Side-chain replacements in a minibinder against an Amphi-Trp domain-containing protein

The target is an Amphi-Trp domain-containing protein from a SAR202 cluster bacterium.

Target sequence: MNTSDSNEKSKVDSEFQKYSLVGSPFKDQLKELDRLIEKTKSGTNIQIETDQENLIAIAPMKAMQGKLKCSISKSETNNWLLKLKIN

Starting binder sequence: MEEEIEELFKILFDALDNKDIDYDEIIKGLTELEKEVPKYPDGQEMIDFLLDFIKKKKENGIDEEEREQLYFTVEKFQRYLRRELLEQERNNQ

Structure prediction before any mutation:
């Protein structure tokens, strides 16, 4: 079975599976963040794009509770990138 | 209103700066802030998260890294509310 990243995978960032939460209500983004944190604990590095500053405020604490490393960067005007990986 | 919210955040920061973190004072401050934030988008979800977090740390203890991250998260929440208040003032003109 072929995944969506078969032709777009970057060797430098190929370890991060990419998700976008842009446009979803904050409450829904929180639920998805929790799911993606659990997926990261299973060994998958996860990158999340979000338009919610409050998600950026919470995500490092949620990652820390899960013993994950979290980094934050800006990808576009008004959007943020969260990168999650196992410590 | 703005002044009262800012005073609540000062109480939270002072409690977080204590050498022995005062969990009950933080919970008290967040509970008072909870009365103010339902009128702002996402405010309830932020308060729910913070209360759940600090109540768990009251039971299990908080390490220095967690305390520092909590401080920054509370700062970001304060900045969010300041921007929402300015946005509401602009829309009321």
């Amino acid at each position: 079975m072929n995944t969506s990243d078969s032709n777009e995978k970057s060797k430098v960032d190929s370890e991060f599976q990419k998700y976008s939460l842009v446009g979803s209500p904050f409450k829904d983004q929180l639920k998805e963040l929790d799911r993606l944190i659990e997926k990261t604990k299973s060994g998958t590095n996860i990158q999340i794009e979000t338009d919610q500053e409050n998600l950026i405020a919470i995500a490092p604490m949620k990652a820390m509770q899960g013993k994950l490393k979290c980094s934050i960067s800006k990808s576009e005007t008004n959007n943020w990138l969260l990168k999650l990986k196992i410590n | 209103m703005e002044e009262e919210i800012e005073e609540l955040f000062k109480i939270l920061f002072d409690a977080l700066d204590n050498k022995d973190i005062d969990y009950d004072e933080i919970i008290k401050g967040l509970t008072e802030l909870e009365k103010e934030v339902p009128k702002y988008p996402d405010g309830q979800e932020m308060i729910d998260f913070l209360l759940d977090f600090i109540k768990k740390k009251k039971e299990n203890g908080i390490d220095e890294e967690e305390r520092e991250q909590l401080y920054f998260t509370v700062e970001k929440f304060q900045r969010y509310l300041r921007r929402e208040l300015l946005e509401q003032e602009r829309n009321n003109q």

All structures and binding outcomes described here are computed predictions, not laboratory measurements.

The first variant is Tyr80Ile, in the binder's fourth helix, where the tyrosine rests against target Asn54. It is predicted to bind better than the starting design and becomes the parent, the design on which further replacements are made and judged. Ile80 touches both Glu53 and Asn54 of the target, and binder Lys76 also meets Glu53, although binder Thr73 loses some contact with target Ala57. A compact, branched side chain probably fits the carbon portions of these polar residues better than the long ring does.

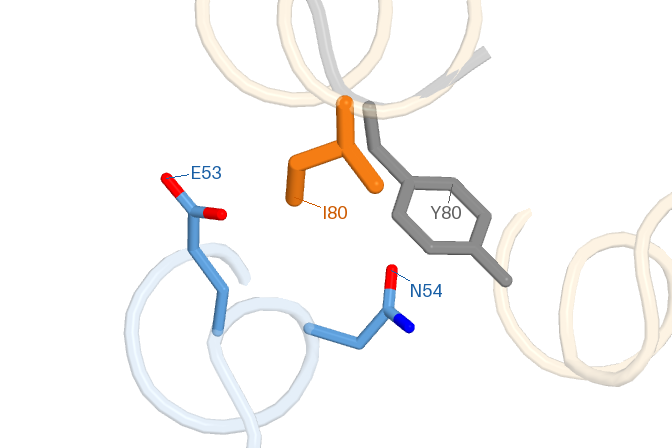
Tyr80Ile beside target Glu53 and Asn54, with the old side chain in gray, the new one in orange and target residues in blue. These views use one predicted model apiece and draw its polar contacts as dashes; a bond that most other predictions lack is treated as absent in the text.

Thr73Ser alters a fourth-helix residue that hydrogen-bonds to the backbone of target Ala57 and leans on target Met61. The calculation disfavors it, and the parent stays. Serine keeps both interactions, so the contacts do not explain the loss. Threonine's extra methyl group may fill space or hold the hydroxyl in position.

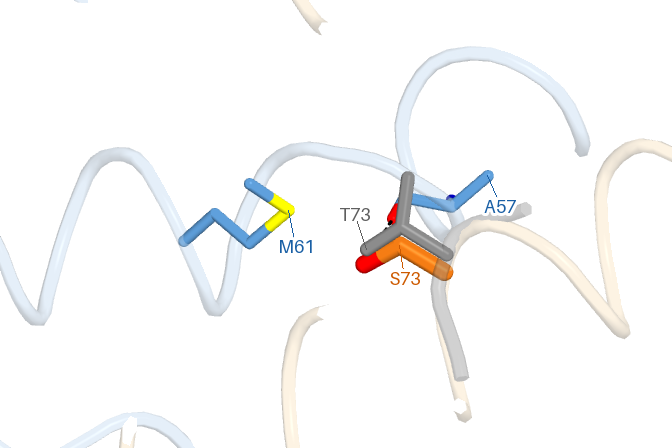
Thr73Ser with target Ala57 and Met61.

Ile80Gln puts a polar side chain where isoleucine lies against target Glu53 and Asn54. It is expected to hurt, so Ile80 remains. Glutamine only grazes the two residues, and binder Lys76 loses its close fit against Glu53. Although these neighbors are polar, snug nonpolar contact seems to serve better here than a flexible amide.

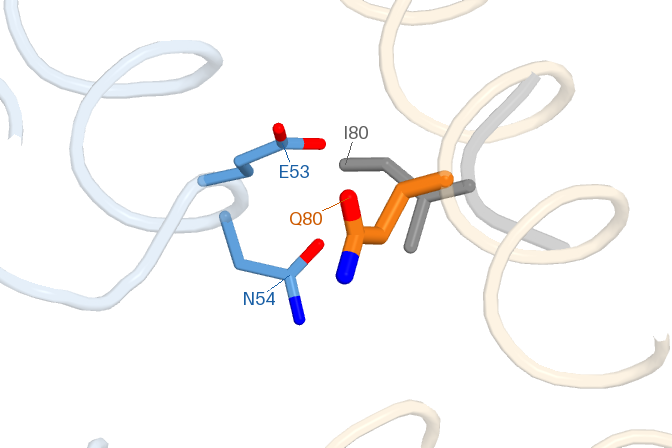
Ile80Gln with target Glu53 and Asn54.

In the binder's third helix, Phe53Lys replaces a ring that covers target Met61 and Gln65. This variant is predicted to bind worse and is dropped. Lysine still reaches Met61 and forms a hydrogen bond to Gln65, but that bond apparently cannot make up for the broad hydrophobic face that phenylalanine offers the methionine.

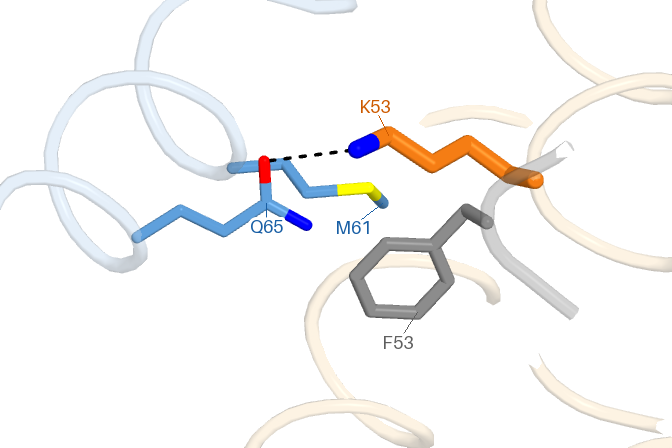
Phe53Lys with target Met61 and Gln65.

Tyr40Val changes a binder loop residue that hydrogen-bonds to target Asn54. Predicted binding is about the same, and the parent is kept. Valine makes no lasting contact with the target, which suggests that the loop's bond contributes little, perhaps because water can satisfy the same groups.

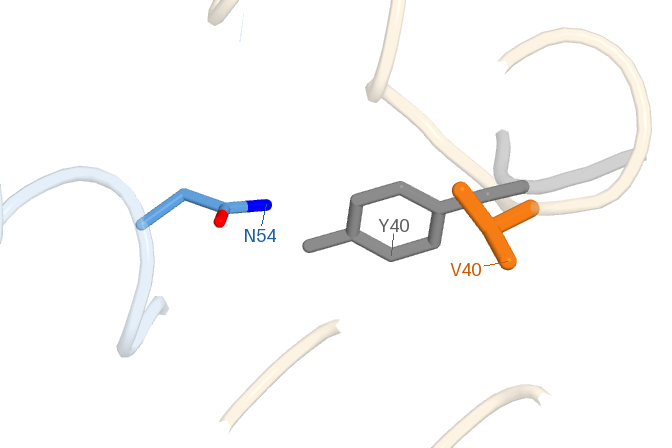
Tyr40Val near target Asn54.

The next variant is Phe49Tyr + Gln69Lys + Thr73Ser. Third-helix Phe49 sits against target Ile58, Met61 and Lys62, fourth-helix Gln69 lies along target Pro60, Met61 and Met64, and Thr73 engages target Ala57 and Met61. The combination is disfavored by the calculation and set aside. Tyr49 adds a hydrogen bond to target Gln65 and Lys69 keeps the glutamine's neighbors, while Ser73 holds its backbone bond but loses Met61. Since Thr73Ser is unfavorable alone, it could account for the result.

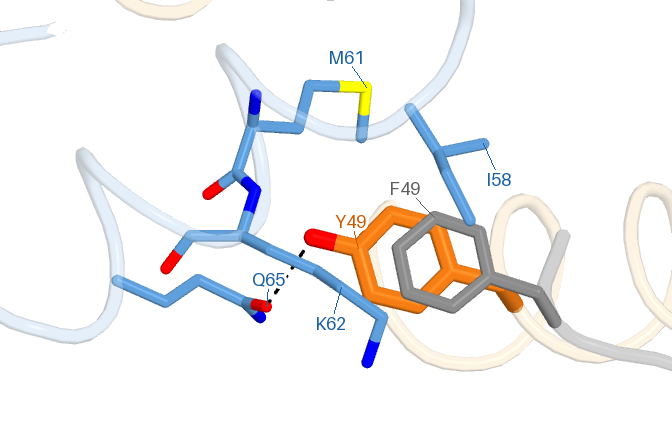
Phe49Tyr with target Ile58, Met61, Lys62 and Gln65.

Phe53Trp + Gln69Leu + Arg83His changes the ring over target Met61 and Gln65, the glutamine along target Pro60, Met61 and Met64, and a fourth-helix arginine that forms a salt bridge with target Glu53. It is predicted to bind worse, leaving the parent in place. Trp53 and Leu69 keep their predecessors' partners, whereas the shorter, mostly uncharged His83 has no stable contact. The missing salt bridge is a plausible cause, though the replacements are not separated.

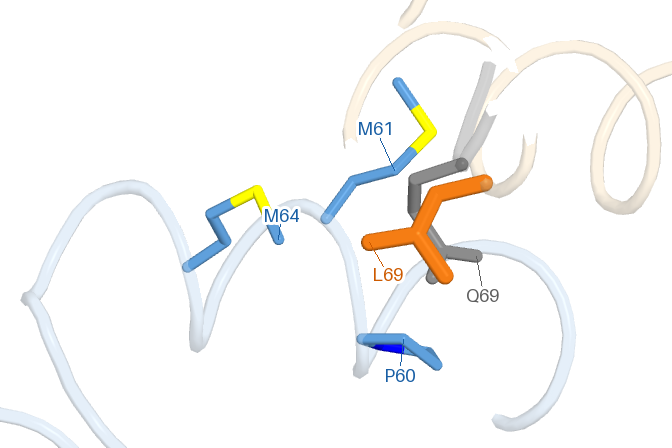
Gln69Leu with target Pro60, Met61 and Met64.

Lys10Asp + Phe49Tyr pairs a first-helix position that makes no regular target contact with the ring against target Ile58, Met61 and Lys62. The calculation finds little difference, and neither replacement is adopted. Asp10 stays out of the interface. Tyr49 again bonds to target Gln65, while binder Lys76 loses its contact and salt bridge with target Glu53. The hydroxyl appears tolerated, with no net benefit.

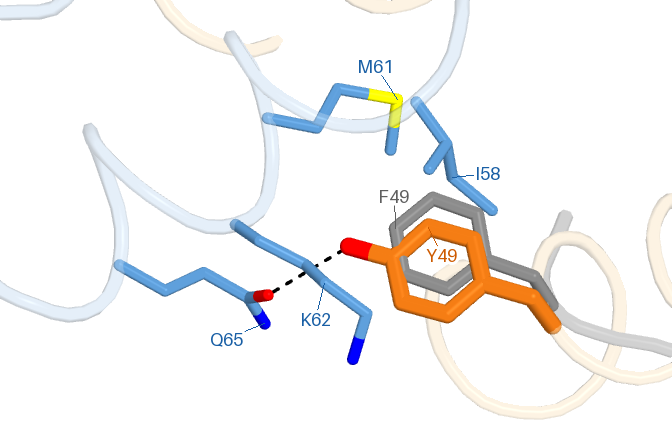
Phe49Tyr beside target Ile58, Met61, Lys62 and Gln65.

Gly43Gln + Gln69Lys + Leu70Val involves a third-helix glycine with no steady partner, the glutamine along target Pro60, Met61 and Met64, and a fourth-helix leucine touching Met61. It is expected to help, and all three replacements enter the new parent. Gln43 hydrogen-bonds to target Asn54, Lys69 keeps Pro60 and Met64, and Val70 keeps Met61. Nearby, binder Leu50, Phe53 and Phe72 gain contact with target Met61, Met64 and Ala57, respectively, while binder Glu65 and Lys76 loosen from target Met64 and Glu53. The new bond, a steadier helix without glycine, or repacking around the smaller valine could each contribute.

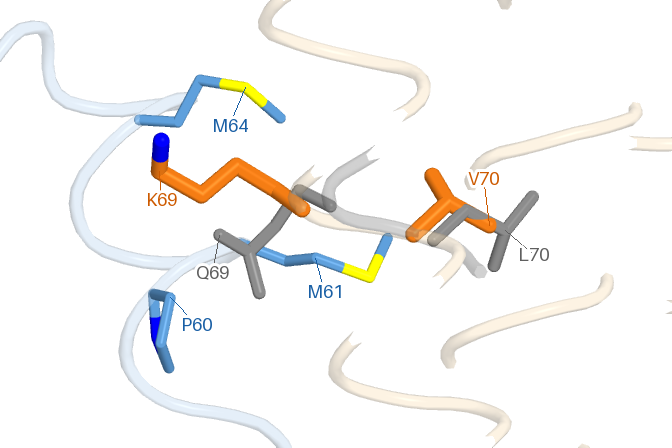
Gln69Lys and Leu70Val with target Pro60, Met61 and Met64.

Glu65Trp + Ile80Lys replaces a fourth-helix glutamate that just brushes target Met64 and the isoleucine against target Glu53 and Asn54. It is predicted to bind much worse and is discarded. No reliable bound arrangement emerges, so new contacts cannot be read. Losing Ile80 is a reasonable suspect given the glutamine result, but the bulky tryptophan may also interfere.

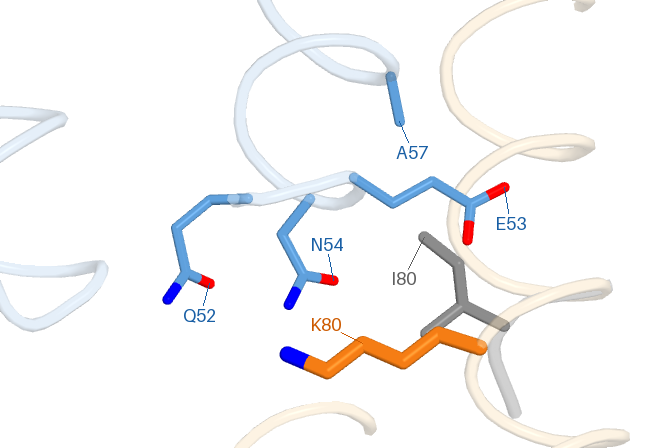
Ile80Lys, laid onto the parent's pose, with target Gln52, Glu53, Asn54 and Ala57.

Leu50Ala shortens a third-helix side chain that touches target Met61. The calculation strongly disfavors it, and Leu50 is retained. Here too the binder cannot be placed with confidence. So large an effect from one replacement suggests that leucine helps enclose Met61 and may also brace the binder's own helices.

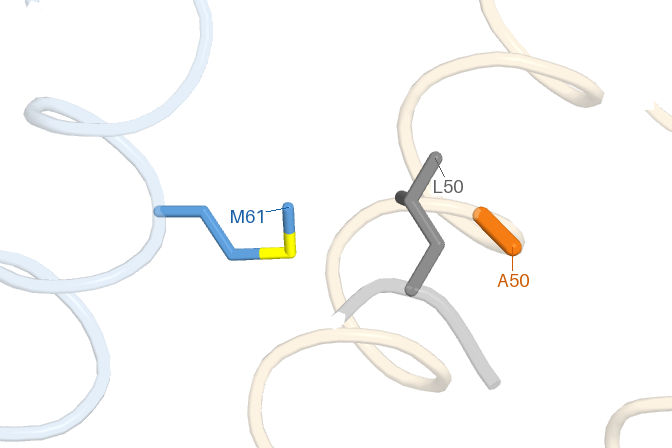
Leu50Ala with target Met61.

In Glu2Leu + Phe49Tyr + Asn91Arg, the first and last positions lie near the binder's ends without steady target contacts, while Phe49 now touches target Ile58, Met61, Lys62 and Gln65. Predicted binding is essentially unchanged, as is the parent. Leu2 and Arg91 find no partners, and Tyr49 keeps the ring's contacts and bonds to Gln65. Once more, the extra hydrogen bond brings no evident gain.

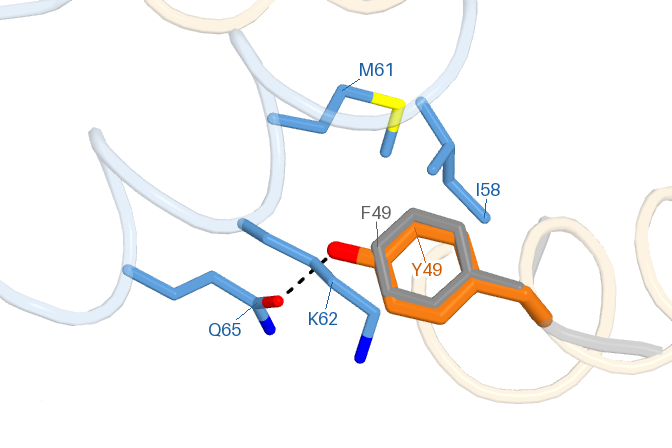
Phe49Tyr among target Ile58, Met61, Lys62 and Gln65.

Met46Leu + Phe49Tyr + Thr73Ser changes a third-helix methionine touching target Phe26, Asn54 and Ile58, along with the ring beside target Ile58 and Met61 and the threonine on target Ala57 and Met61. It is expected to hurt and is not carried forward. Leu46 loses Phe26, Tyr49 bonds to target Gln65, and Ser73 keeps its backbone bond but fits less closely against Ala57. With the unfavorable serine present, the result says little about Leu46 itself.

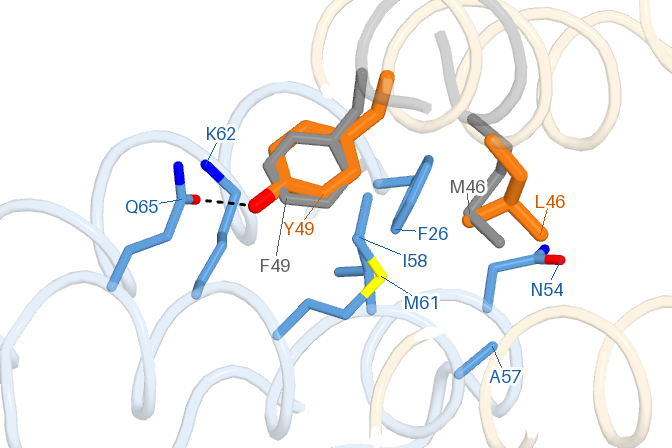
Phe49Tyr and Met46Leu with target Phe26, Asn54, Ala57, Ile58, Met61, Lys62 and Gln65.

Met46Phe + Arg83Lys alters the methionine among target Phe26, Asn54 and Ile58 and the arginine paired with target Glu53. This variant is predicted to bind far worse, so the parent stands. Lys83 preserves the salt bridge, while Phe46 touches target Ala57 in place of Ile58. A rigid ring may fit this space poorly, although a cost from exchanging arginine for lysine cannot be excluded.

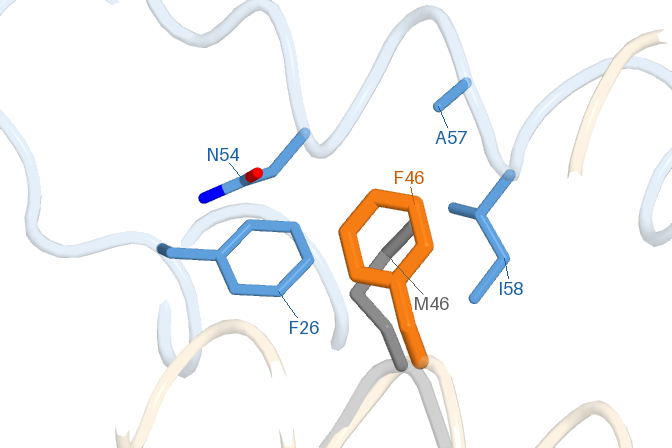
Met46Phe with target Phe26, Asn54, Ala57 and Ile58.

Phe49Tyr + Ile80Val combines a change to the ring on target Ile58, Met61, Lys62 and Gln65 with a trimming of the isoleucine on target Glu53 and Asn54. It is heavily disfavored by the calculation and dropped. Tyr49 makes its usual bond to Gln65, and Val80 touches Glu53 but no longer Asn54. Because Tyr49 appears in variants with no net change, the valine is the likelier cause. Position 80 seems to need sufficient reach as well as nonpolar character.

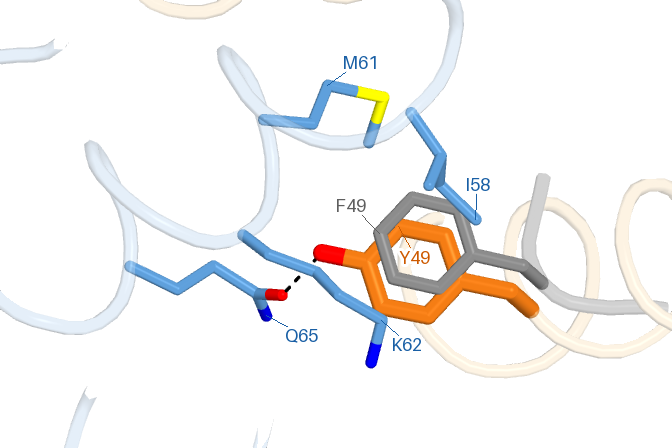
Phe49Tyr next to target Ile58, Met61, Lys62 and Gln65.

Asp42Gln + Ile80Asn replaces a third-helix aspartate against target Phe26 and the isoleucine spanning target Glu53 and Asn54. It is expected to hurt substantially, and the parent is kept. Gln42 retains Phe26 and hydrogen-bonds to target Gln52 and Asn54, and Asn80 also bonds to Asn54. However, position 80 loses Glu53, and binder Lys76 loses its salt bridge to that residue. The new bonds apparently do not offset this, though neither replacement is tested alone.

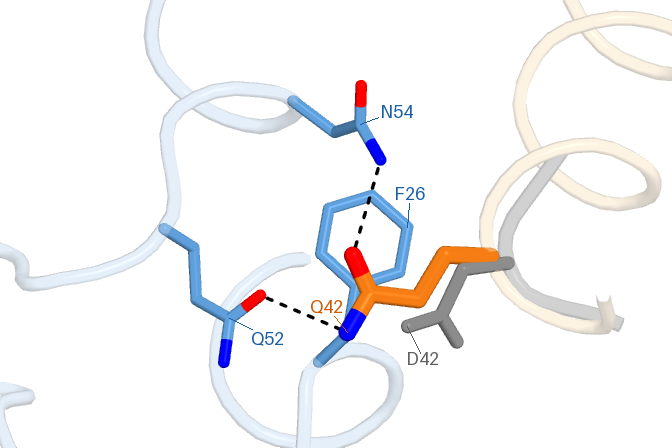
Asp42Gln with target Phe26, Gln52 and Asn54.

Val70Ile + Ile80Val enlarges the residue touching target Met61 and shrinks the one on target Glu53 and Asn54. It is predicted to bind much worse and is not adopted. Ile70 keeps Met61 and binder Arg79 gains a salt bridge to Glu53, but Val80 again misses Asn54. A second large loss with Val80 strengthens the case against it, without clearing Ile70.

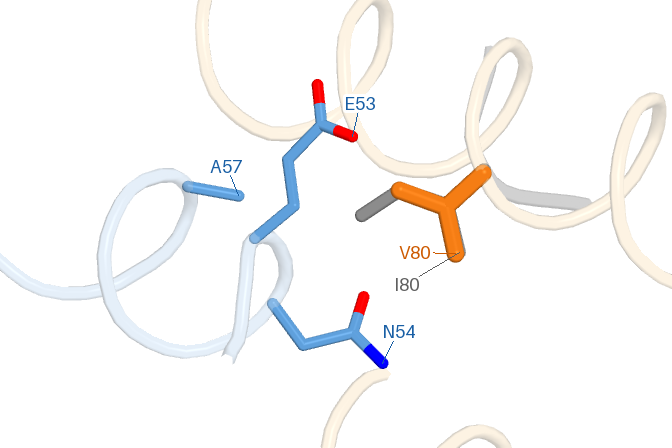
Ile80Val with target Glu53, Asn54 and Ala57.

Glu45Ile + Met46Leu changes adjacent third-helix residues, a glutamate against target Phe26 and Leu30 and the methionine against target Phe26, Asn54 and Ile58. The calculation favors the pair, and both are carried forward. Ile45 touches Phe26 and target Lys27, Leu46 touches Phe26 and Ile58, and binder Lys76 settles back against target Glu53. Exchanging a charged group for hydrocarbon beside the Phe26 ring is a plausible benefit, but the credit cannot be divided between the replacements.

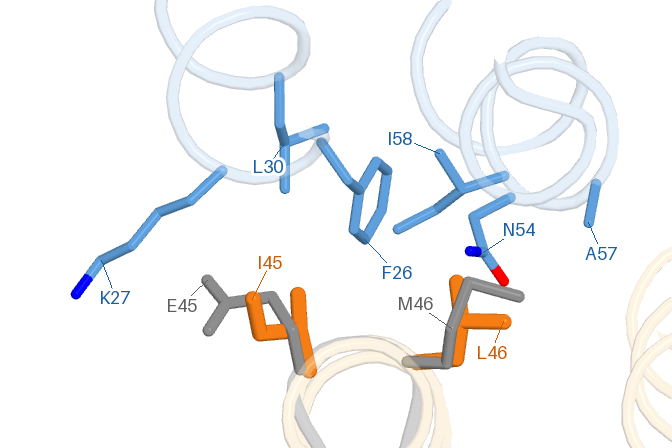
Met46Leu and Glu45Ile with target Phe26, Lys27, Leu30, Asn54, Ala57 and Ile58.

The best design overall carries Gly43Gln + Glu45Ile + Met46Leu + Gln69Lys + Leu70Val + Tyr80Ile. It is predicted to bind far better than the starting design, with a confidently modelled interface.

Final binder sequence: MEEEIEELFKILFDALDNKDIDYDEIIKGLTELEKEVPKYPDQQILIDFLLDFIKKKKENGIDEEEREKVYFTVEKFQRILRRELLEQERNNQ

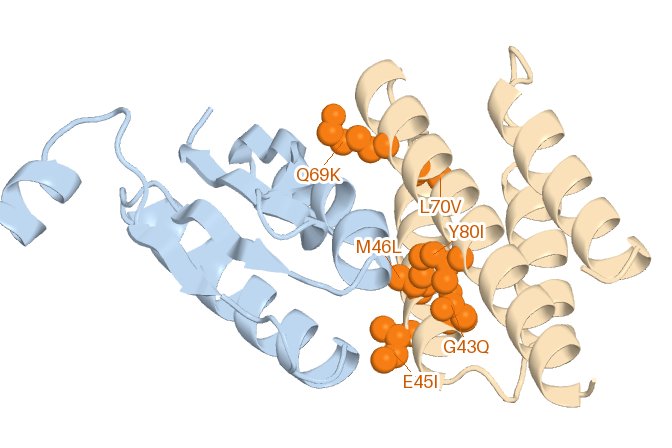
The final complex, with the target in pale blue, the binder in pale orange and side chains that differ from the start as orange spheres.

For this target, the predictions favor a largely hydrophobic face built from the binder's third and fourth helices. Target Met61 is its center, surrounded by binder Phe49, Leu50, Phe53, Val70 and Thr73. The calculation prefers leucine to alanine at 50, phenylalanine to lysine at 53, and threonine to serine for the bond to the target's Ala57 backbone. Position 49 appears to accept phenylalanine or tyrosine. On one flank, aliphatic residues at 45 and 46 are favored together against target Phe26, Lys27 and Ile58. On another, the long side chain of binder Lys69 lies along target Pro60 and Met64.

At target Glu53 and Asn54, the predictions favor isoleucine at binder position 80, accompanied in the best design by salt bridges from Lys76 and Arg83 and a hydrogen bond from Gln43. They argue against shortening Ile80 or making it polar and, less certainly, against a ring at 46 or losing the positive charge at 83. Above all, they discourage giving up close nonpolar contact for extra hydrogen bonds.